Q: How does a binder grip a site where hydrophobic helix side chains lie between strands whose backbones need hydrogen bonds? That is the problem posed by the bacterial medium/long-chain acyl-CoA thioesterase YigI.

The target sequence is: MAMDLKALAQQVAQAQPFTQHLGAELLSAKPGEGAFALEVRPEFYQHLGMVHGGVITALLDNALTFAGGTVLGAEVLTVEFKVNFLRPAKG

The starting 69-residue minibinder is: GRTRRELLGYAEAVIESPRRGESRPVIALLELERKPGRPVRLIRTAAEARDDREARRILARFIARVLSQ

A: The binder pairs its first and third strands with target strands and lays side chains against the helices. All structures here, and all verdicts on binding, are computed rather than measured. Each mutant is made from the current lead, initially the starting design, and only a better mutant's mutations carry forward.

Q: Is there any binding benefit from Thr45→Glu with Glu48→Ala?

A: None; the pair is a predicted liability. On the third strand, Ala48 keeps the backbone hydrogen bond to target Gly32 but loses contact with target Val71, while position 45 hardly meets the target either way. Binder Arg41 also loses its salt bridge to target Glu25.

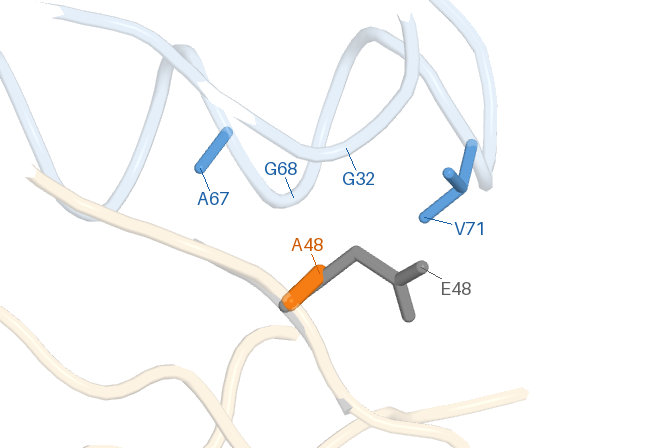
Glu48→Ala near target Gly32 and Val71, with the old side chain gray, the new one orange and target residues blue. Each close-up shows one of several predicted models, with close polar atoms joined by dashes; only those that persist from model to model count as bonds in the text.

Q: Are Glu12→Asp and Gly21→Asp harmful or helpful to the complex?

A: Harmful, by prediction. Asp12 preserves the first strand's backbone pairing with target Lys82, and position 21 makes no lasting contact before or after. The contacts don't explain the decline.

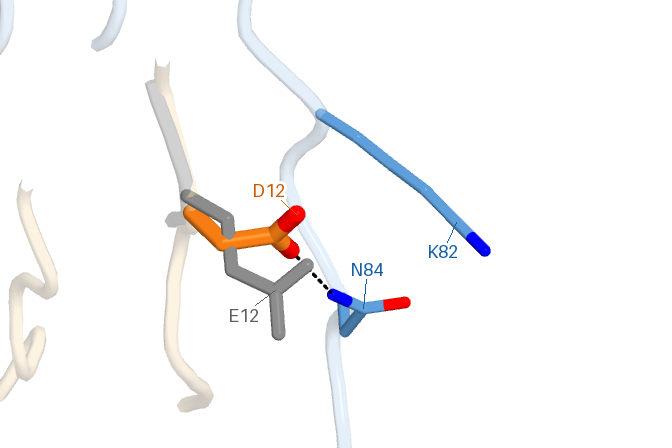
Glu12→Asp beside target Lys82 and Asn84.

Q: What do Leu7→His and Ile43→Gln do to binding?

A: They greatly weaken predicted binding. His7 trades packing against target Leu86 for a backbone hydrogen bond to target Arg87. Gln43 still meets target Leu27 and Ala37, but its polar amide probably suits that nonpolar patch less well. Either mutation could be responsible.

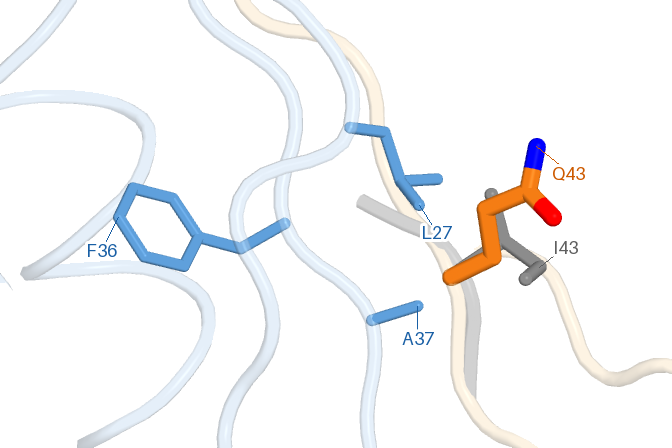
Ile43→Gln beside target Leu27, Phe36 and Ala37.

Q: Is the mutant with Arg19→Trp and Arg34→Asp worse at binding than the current lead?

A: Yes, it is predicted to be worse. In a loop, Trp19 replaces a salt bridge to target Glu75 with a hydrogen bond and packing. On the second strand, the short Asp34 loses arginine's hydrogen bond to the backbone of target Lys90.

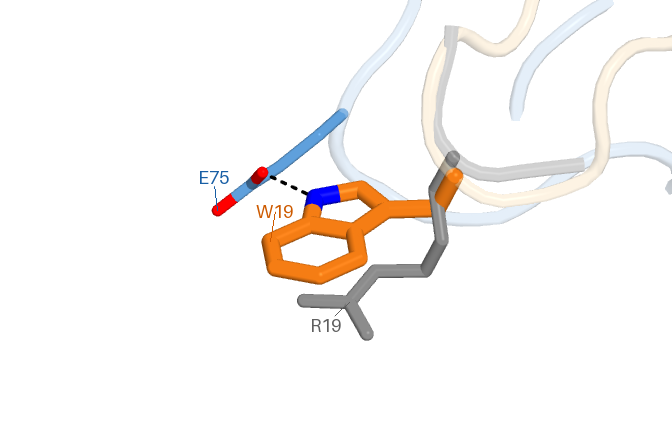
Arg19→Trp beside target Glu75.

Q: What do Leu8→His and Ile27→Gly do to the binder's affinity?

A: They lower the computed affinity sharply. His8 keeps its backbone pairing and adds a hydrogen bond to target Pro88, but leaves target Ala89. Position 27 only grazes the target, so any cost of glycine there may come from loosening the binder's second strand.

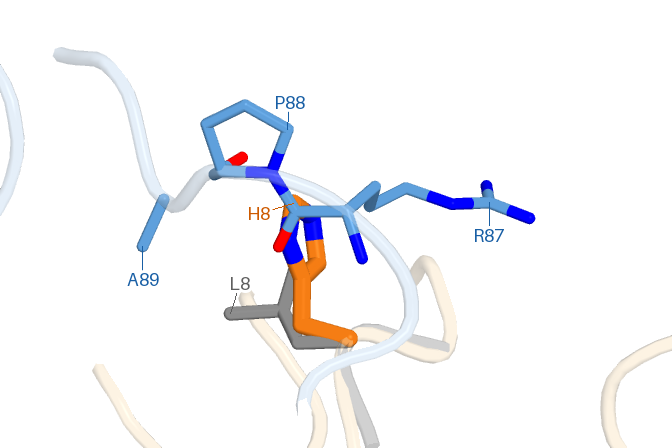
Leu8→His beside target Arg87, Pro88 and Ala89.

Q: Any binding benefit from Leu8→Phe, Gly9→Val, Val26→Met and Glu48→Asn?

A: None; the set is modelled as a liability. Phe8 and Val9 both reach target Ile56, and Val9 also meets target Phe85. However, position 26 shifts from target Leu64 to Ala67 and Gly68, and Asn48 loses target Val71. New hydrophobic contacts don't guarantee a better design.

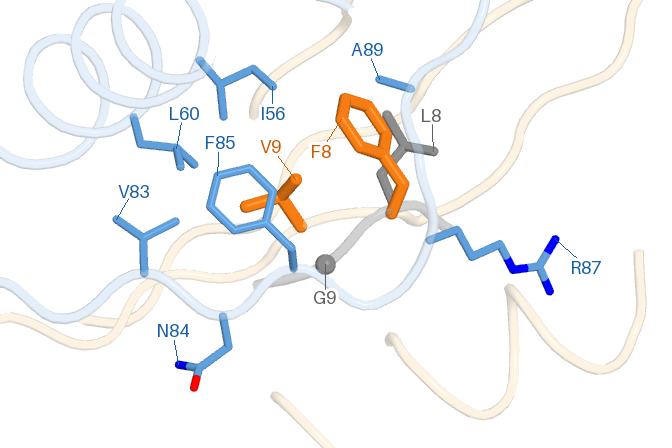
Leu8→Phe and Gly9→Val near target Ile56, Phe85, Arg87 and Ala89.

Q: Are Leu7→Pro, Lys35→Arg, Ala47→Glu and Glu48→Ala harmful or helpful?

A: Helpful, by prediction, and this mutant becomes the current lead. In a loop, Arg35 gains a salt bridge to target Glu39. Ala48 exchanges target Val71 for Ala67, and binder Leu42 picks up target Val55 and Ile56. These gains may outweigh Pro7 losing target Leu86 and Glu47 sitting near the like charge of target Glu33, though no single mutation can take the credit.

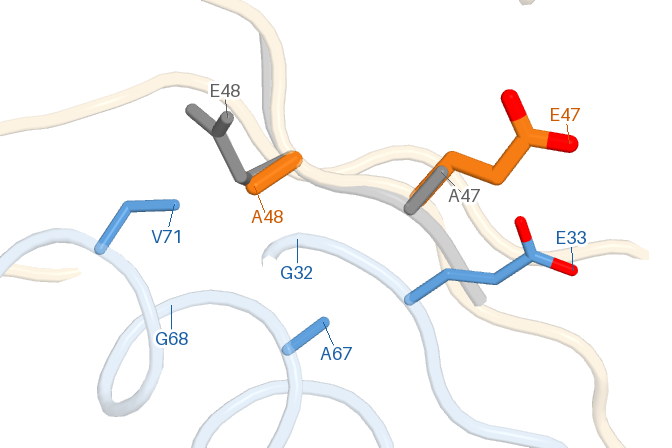
Glu48→Ala and Ala47→Glu near target Gly32, Glu33, Ala67 and Val71.

Q: Is the mutant with Glu16→Asn, Ser17→Tyr, Arg24→Glu and Ile43→Val worse at binding than the current lead?

A: Yes, it is expected to be worse. Asn16 keeps its backbone pairing but loses target Val79, and position 17 moves from target Leu72 to Val76. Glu24 gives up arginine's contacts with target Val71 and Leu72, while Val43 loses target Ala37. Thinner coverage of nonpolar surface is a plausible cause.

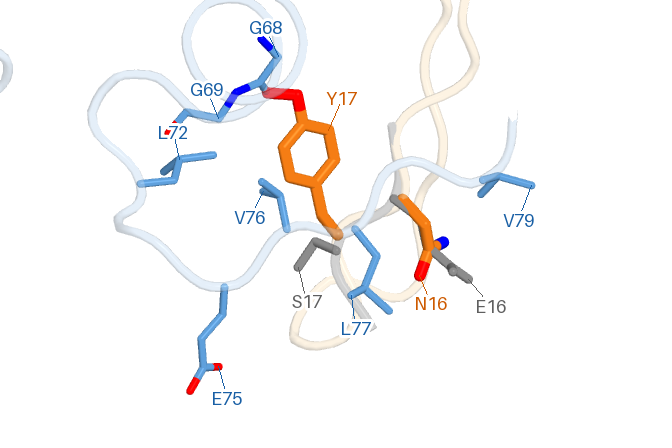
Glu16→Asn and Ser17→Tyr near target Leu72, Val76, Leu77 and Val79.

Q: What do Arg19→Lys and Ala46→Phe do to affinity?

A: They lower predicted affinity. Position 19 only brushes target Glu75 either way. On the third strand, Ala46 rests against target Ala63 and Leu64; phenylalanine loses Leu64 and spreads onto target residues including Phe36, Phe66 and Ala67. The ring may be too bulky where strand meets helix.

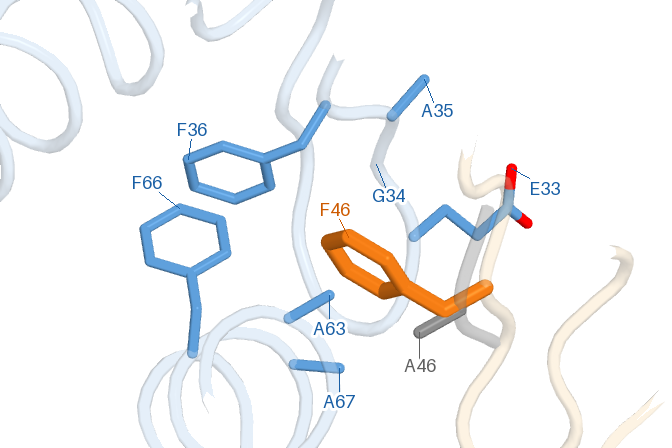
Ala46→Phe among target Phe36, Ala63, Phe66 and Ala67.

Q: Any binding benefit from Ala13→Asn, Leu32→Trp, Val40→Gln and Leu67→His?

A: None; together they are a computed liability. Trp32 gains broad contact, including target Val51 and Ala89, but Gln40 loses packing against target Val40 and Gly91. Asn13 puts a polar amide against target Leu64 and Phe81, probably a poor match. His67, on the binder's helix, scarcely reaches the target.

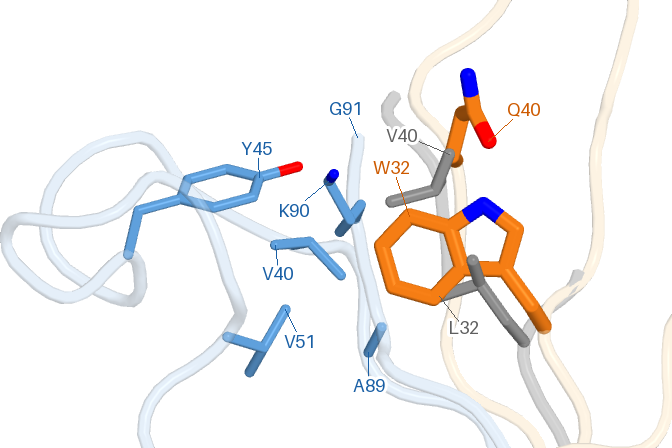
Leu32→Trp and Val40→Gln near target Val40, Val51, Ala89 and Gly91.

Q: Are Ala46→Ser and Glu47→Lys harmful or helpful to the complex?

A: Very harmful, in the prediction. Lys47 turns a like-charge pairing into a salt bridge with target Glu33, and Ser46 hydrogen-bonds to the backbone of target Ala63. Yet Ser46 loses target Leu64, and binder Leu42 loses target Val55 and Ile56. The polar gains apparently fail to repay the lost packing.

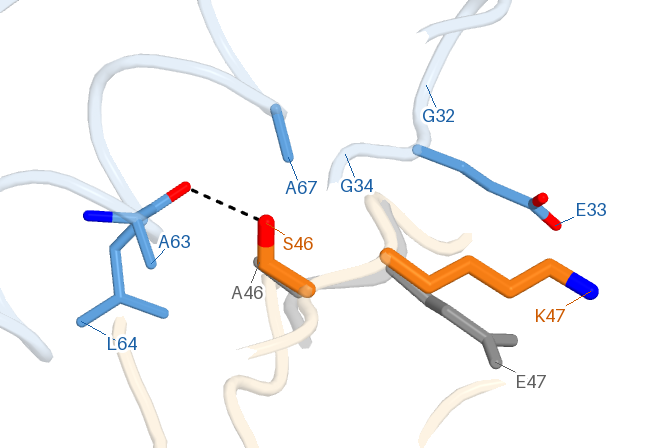
Ala46→Ser and Glu47→Lys near target Glu33, Ala63 and Leu64.

Q: What do Ala11→Gly, Glu22→Arg, Arg41→Gln and Ala46→Val do to binding?

A: They weaken modelled binding severely. Gly11 lacks the methyl group that touched target Leu60 and Val83, and Gln41 forfeits the salt bridge to target Glu25. Val46 adds contact with target Gly34 and Ala67, though its branching may crowd the spot. Position 22 stays peripheral.

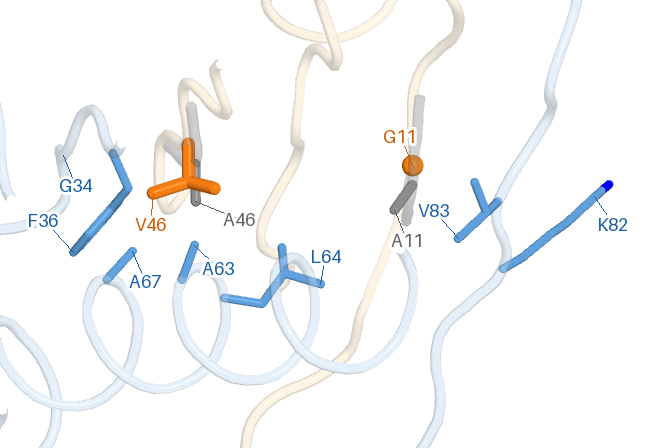
Ala46→Val and Ala11→Gly with target Gly34, Ala63, Leu64 and Val83.

Q: Is the mutant with Pro7→Asp and Ala13→Lys worse at binding than the current lead?

A: Yes, it is predicted to be worse. Asp7 gains a backbone hydrogen bond to target Arg87, while Lys13 forms a salt bridge with target Asp61 and hydrogen bonds with target Thr65 and Thr78. Nearby, though, binder Ile15 loses target Leu64 and Thr78. Lysine may disturb its neighbor, and partly burying a charge is generally costly.

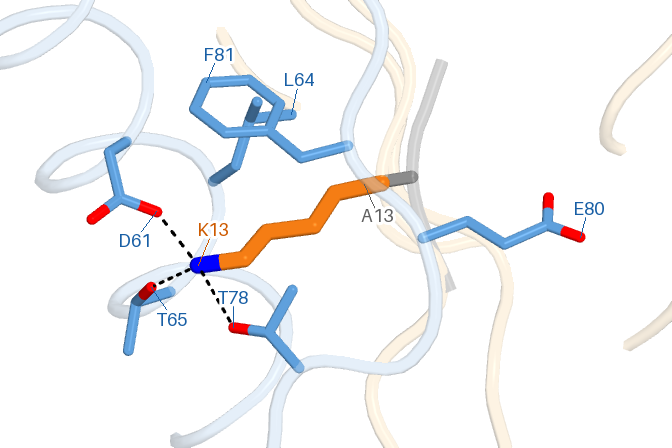
Ala13→Lys among target Asp61, Leu64, Thr65, Thr78 and Phe81.

Q: What do Pro18→Tyr and Ala46→Tyr do to affinity?

A: They lower the expected affinity. Tyr18 swaps packing against target Leu77 for backbone pairing with target Glu75. Tyr46, like phenylalanine, reaches target Phe66 and Ala67 but loses target Leu64, again suggesting that a ring fits poorly here.

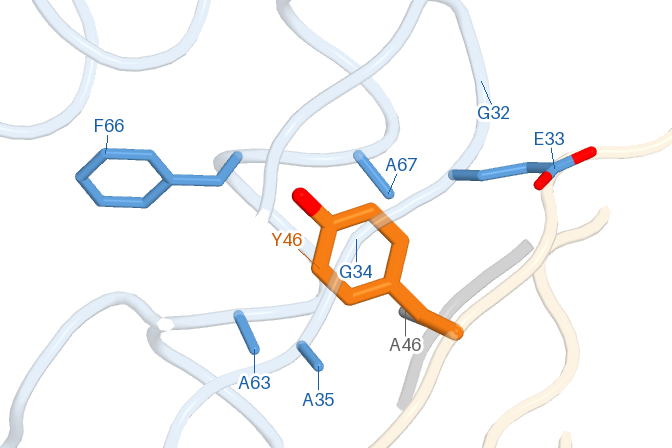
Ala46→Tyr among target Glu33, Ala63, Phe66 and Ala67.

Q: Any binding benefit from Glu16→Tyr with Ala46→Ser?

A: None; it is a predicted liability. Tyr16 keeps the same contacts with target Leu77 and Val79. Ser46 adds hydrogen bonds to the target backbone but gives up packing against target Ala63 and Leu64. Both serine mutants decline, which hints that this spot prefers a plain methyl group.

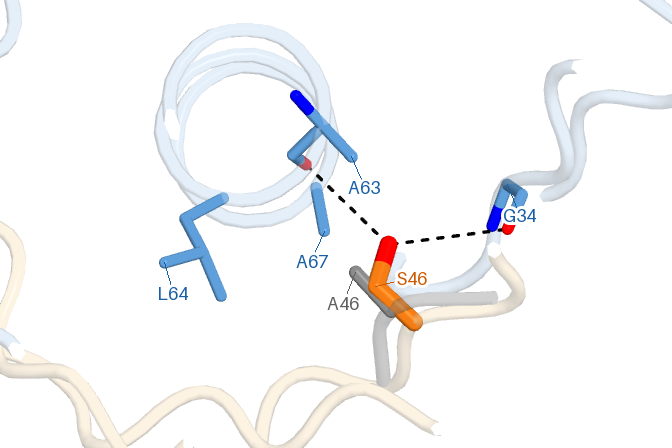
Ala46→Ser beside target Gly34, Ala63 and Leu64.

Q: Are Gly9→Leu and Arg44→Val harmful or helpful?

A: Very helpful, by prediction, and this mutant becomes the current lead. On the third strand, Arg44 was hydrogen-bonding to the backbone of target Val55, Ile56 and Ala58, holding a charge in largely nonpolar surroundings. Val44 keeps the pairing with target Phe36 and nestles against target Leu59, Leu60 and Ala63. Leu9 reaches target Leu60, Val83 and Phe85, where glycine offered little. Better hydrophobic matching probably explains the gain, but each mutation's share is unknown.

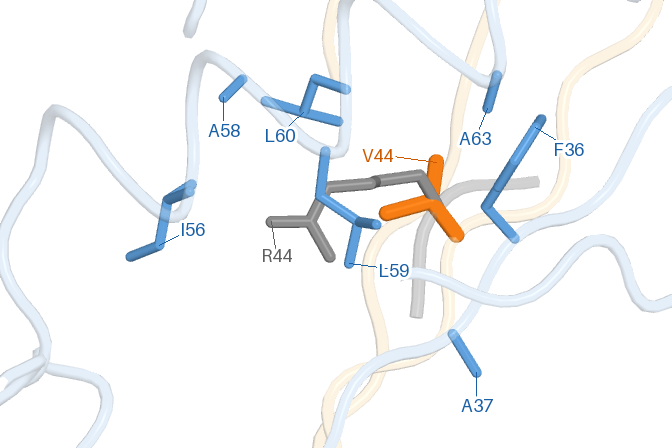
Arg44→Val among target Phe36, Leu59, Leu60 and Ala63.

Q: What do Ala11→Tyr and Arg34→His do to binding?

A: They weaken predicted binding. Tyr11 adds target Phe81, but binder Leu9 and Leu30 both lose target Leu60, as though the ring displaces them. His34 also loses the hydrogen bond to the backbone of target Lys90.

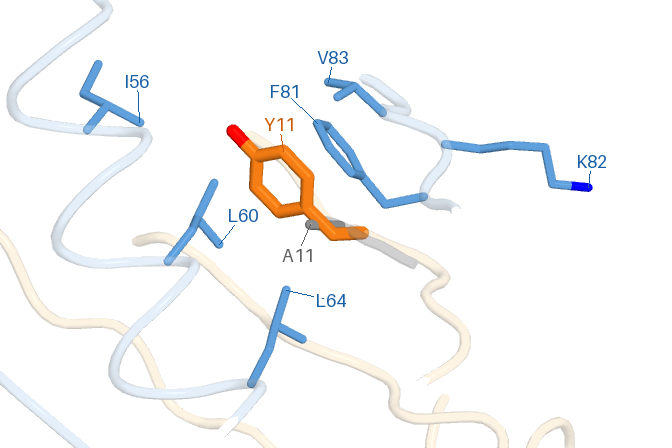
Ala11→Tyr among target Leu60, Phe81 and Val83.

Q: Is the mutant with Leu9→Gly and Leu30→Tyr worse at binding than the current lead?

A: No, it is predicted to be better, and it becomes the current lead. Restoring glycine removes leucine's packing at position 9, but Tyr30, on the second strand, keeps target Ile56 and Leu60 and extends to target Phe85. Binder Leu8 also regains backbone pairing with target Arg87. Positions 9 and 30 may be alternative ways to cover the same patch.

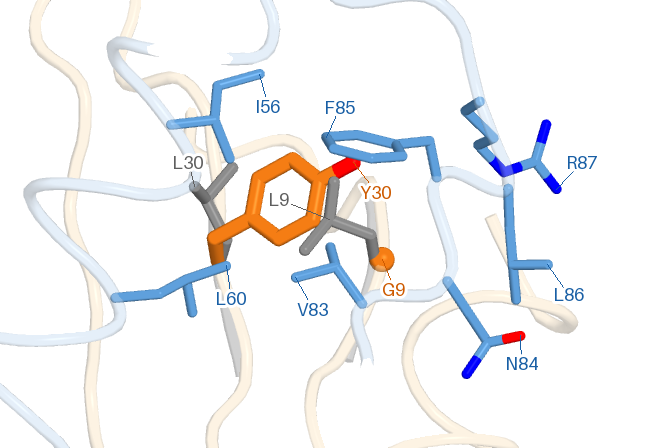
Leu30→Tyr and Leu9→Gly near target Ile56, Leu60, Val83 and Phe85.

Q: What do Tyr10→Thr and Pro18→Ile do to affinity?

A: Nothing meaningful; computed affinity holds steady, and the current lead stays. Thr10 keeps its backbone pairing and trades packing against target Asn84 and Leu86 for a hydrogen bond to that asparagine. Ile18 adds contacts with target Glu75 and Val76, while binder Tyr30 loses target Phe85. Gains and losses may cancel.

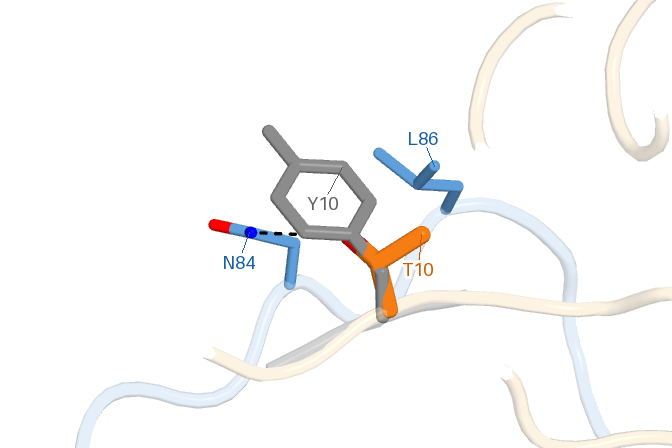
Tyr10→Thr beside target Asn84 and Leu86.

Q: Which design is best overall?

A: The one carrying Leu7→Pro, Leu30→Tyr, Lys35→Arg, Arg44→Val, Ala47→Glu and Glu48→Ala. It is predicted to bind far better than the start, with a confidently modelled interface.

Its sequence is: GRTRREPLGYAEAVIESPRRGESRPVIALYELERRPGRPVRLIVTAEAARDDREARRILARFIARVLSQ

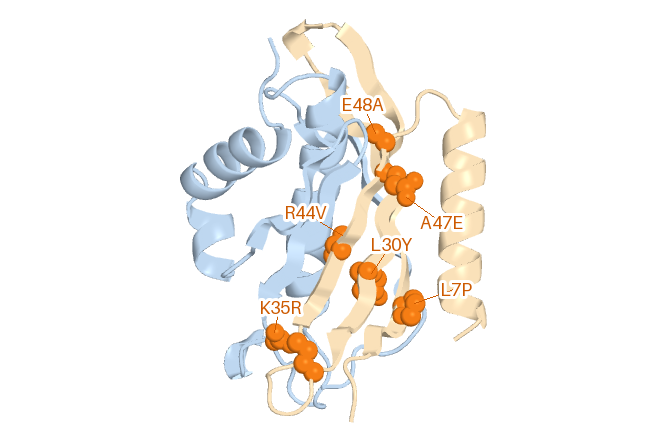
The whole final complex, with the target pale blue, the binder pale orange and side chains that differ from the start as orange spheres.

Q: What does this target want from a binder?

A: The predictions favor backbone pairing on both sides of the site. Binder positions 8, 10, 12, 14 and 16 pair along target Leu77 to Arg87, and positions 40, 42, 44, 46 and 48 along target Gly32 to Val40.

Between them, they favor largely nonpolar side chains sized to fit: alanine at binder positions 11, 13 and 46, larger aliphatic groups at Ile15, Leu42 and Val44, and Tyr30 with Gly9 near target Phe85. At the rim, the best design uses Arg19 for target Glu75, Arg35 and Arg38 for target Glu39, Arg41 for target Glu25, and Arg34 for the backbone of target Lys90.

They disfavor bulky or polar replacements for those alanines, glycine at 11 or 27, arginine at 44, and new polar bonds bought at the cost of hydrophobic packing. Since every mutant combines mutations, these preferences for individual positions remain inferences.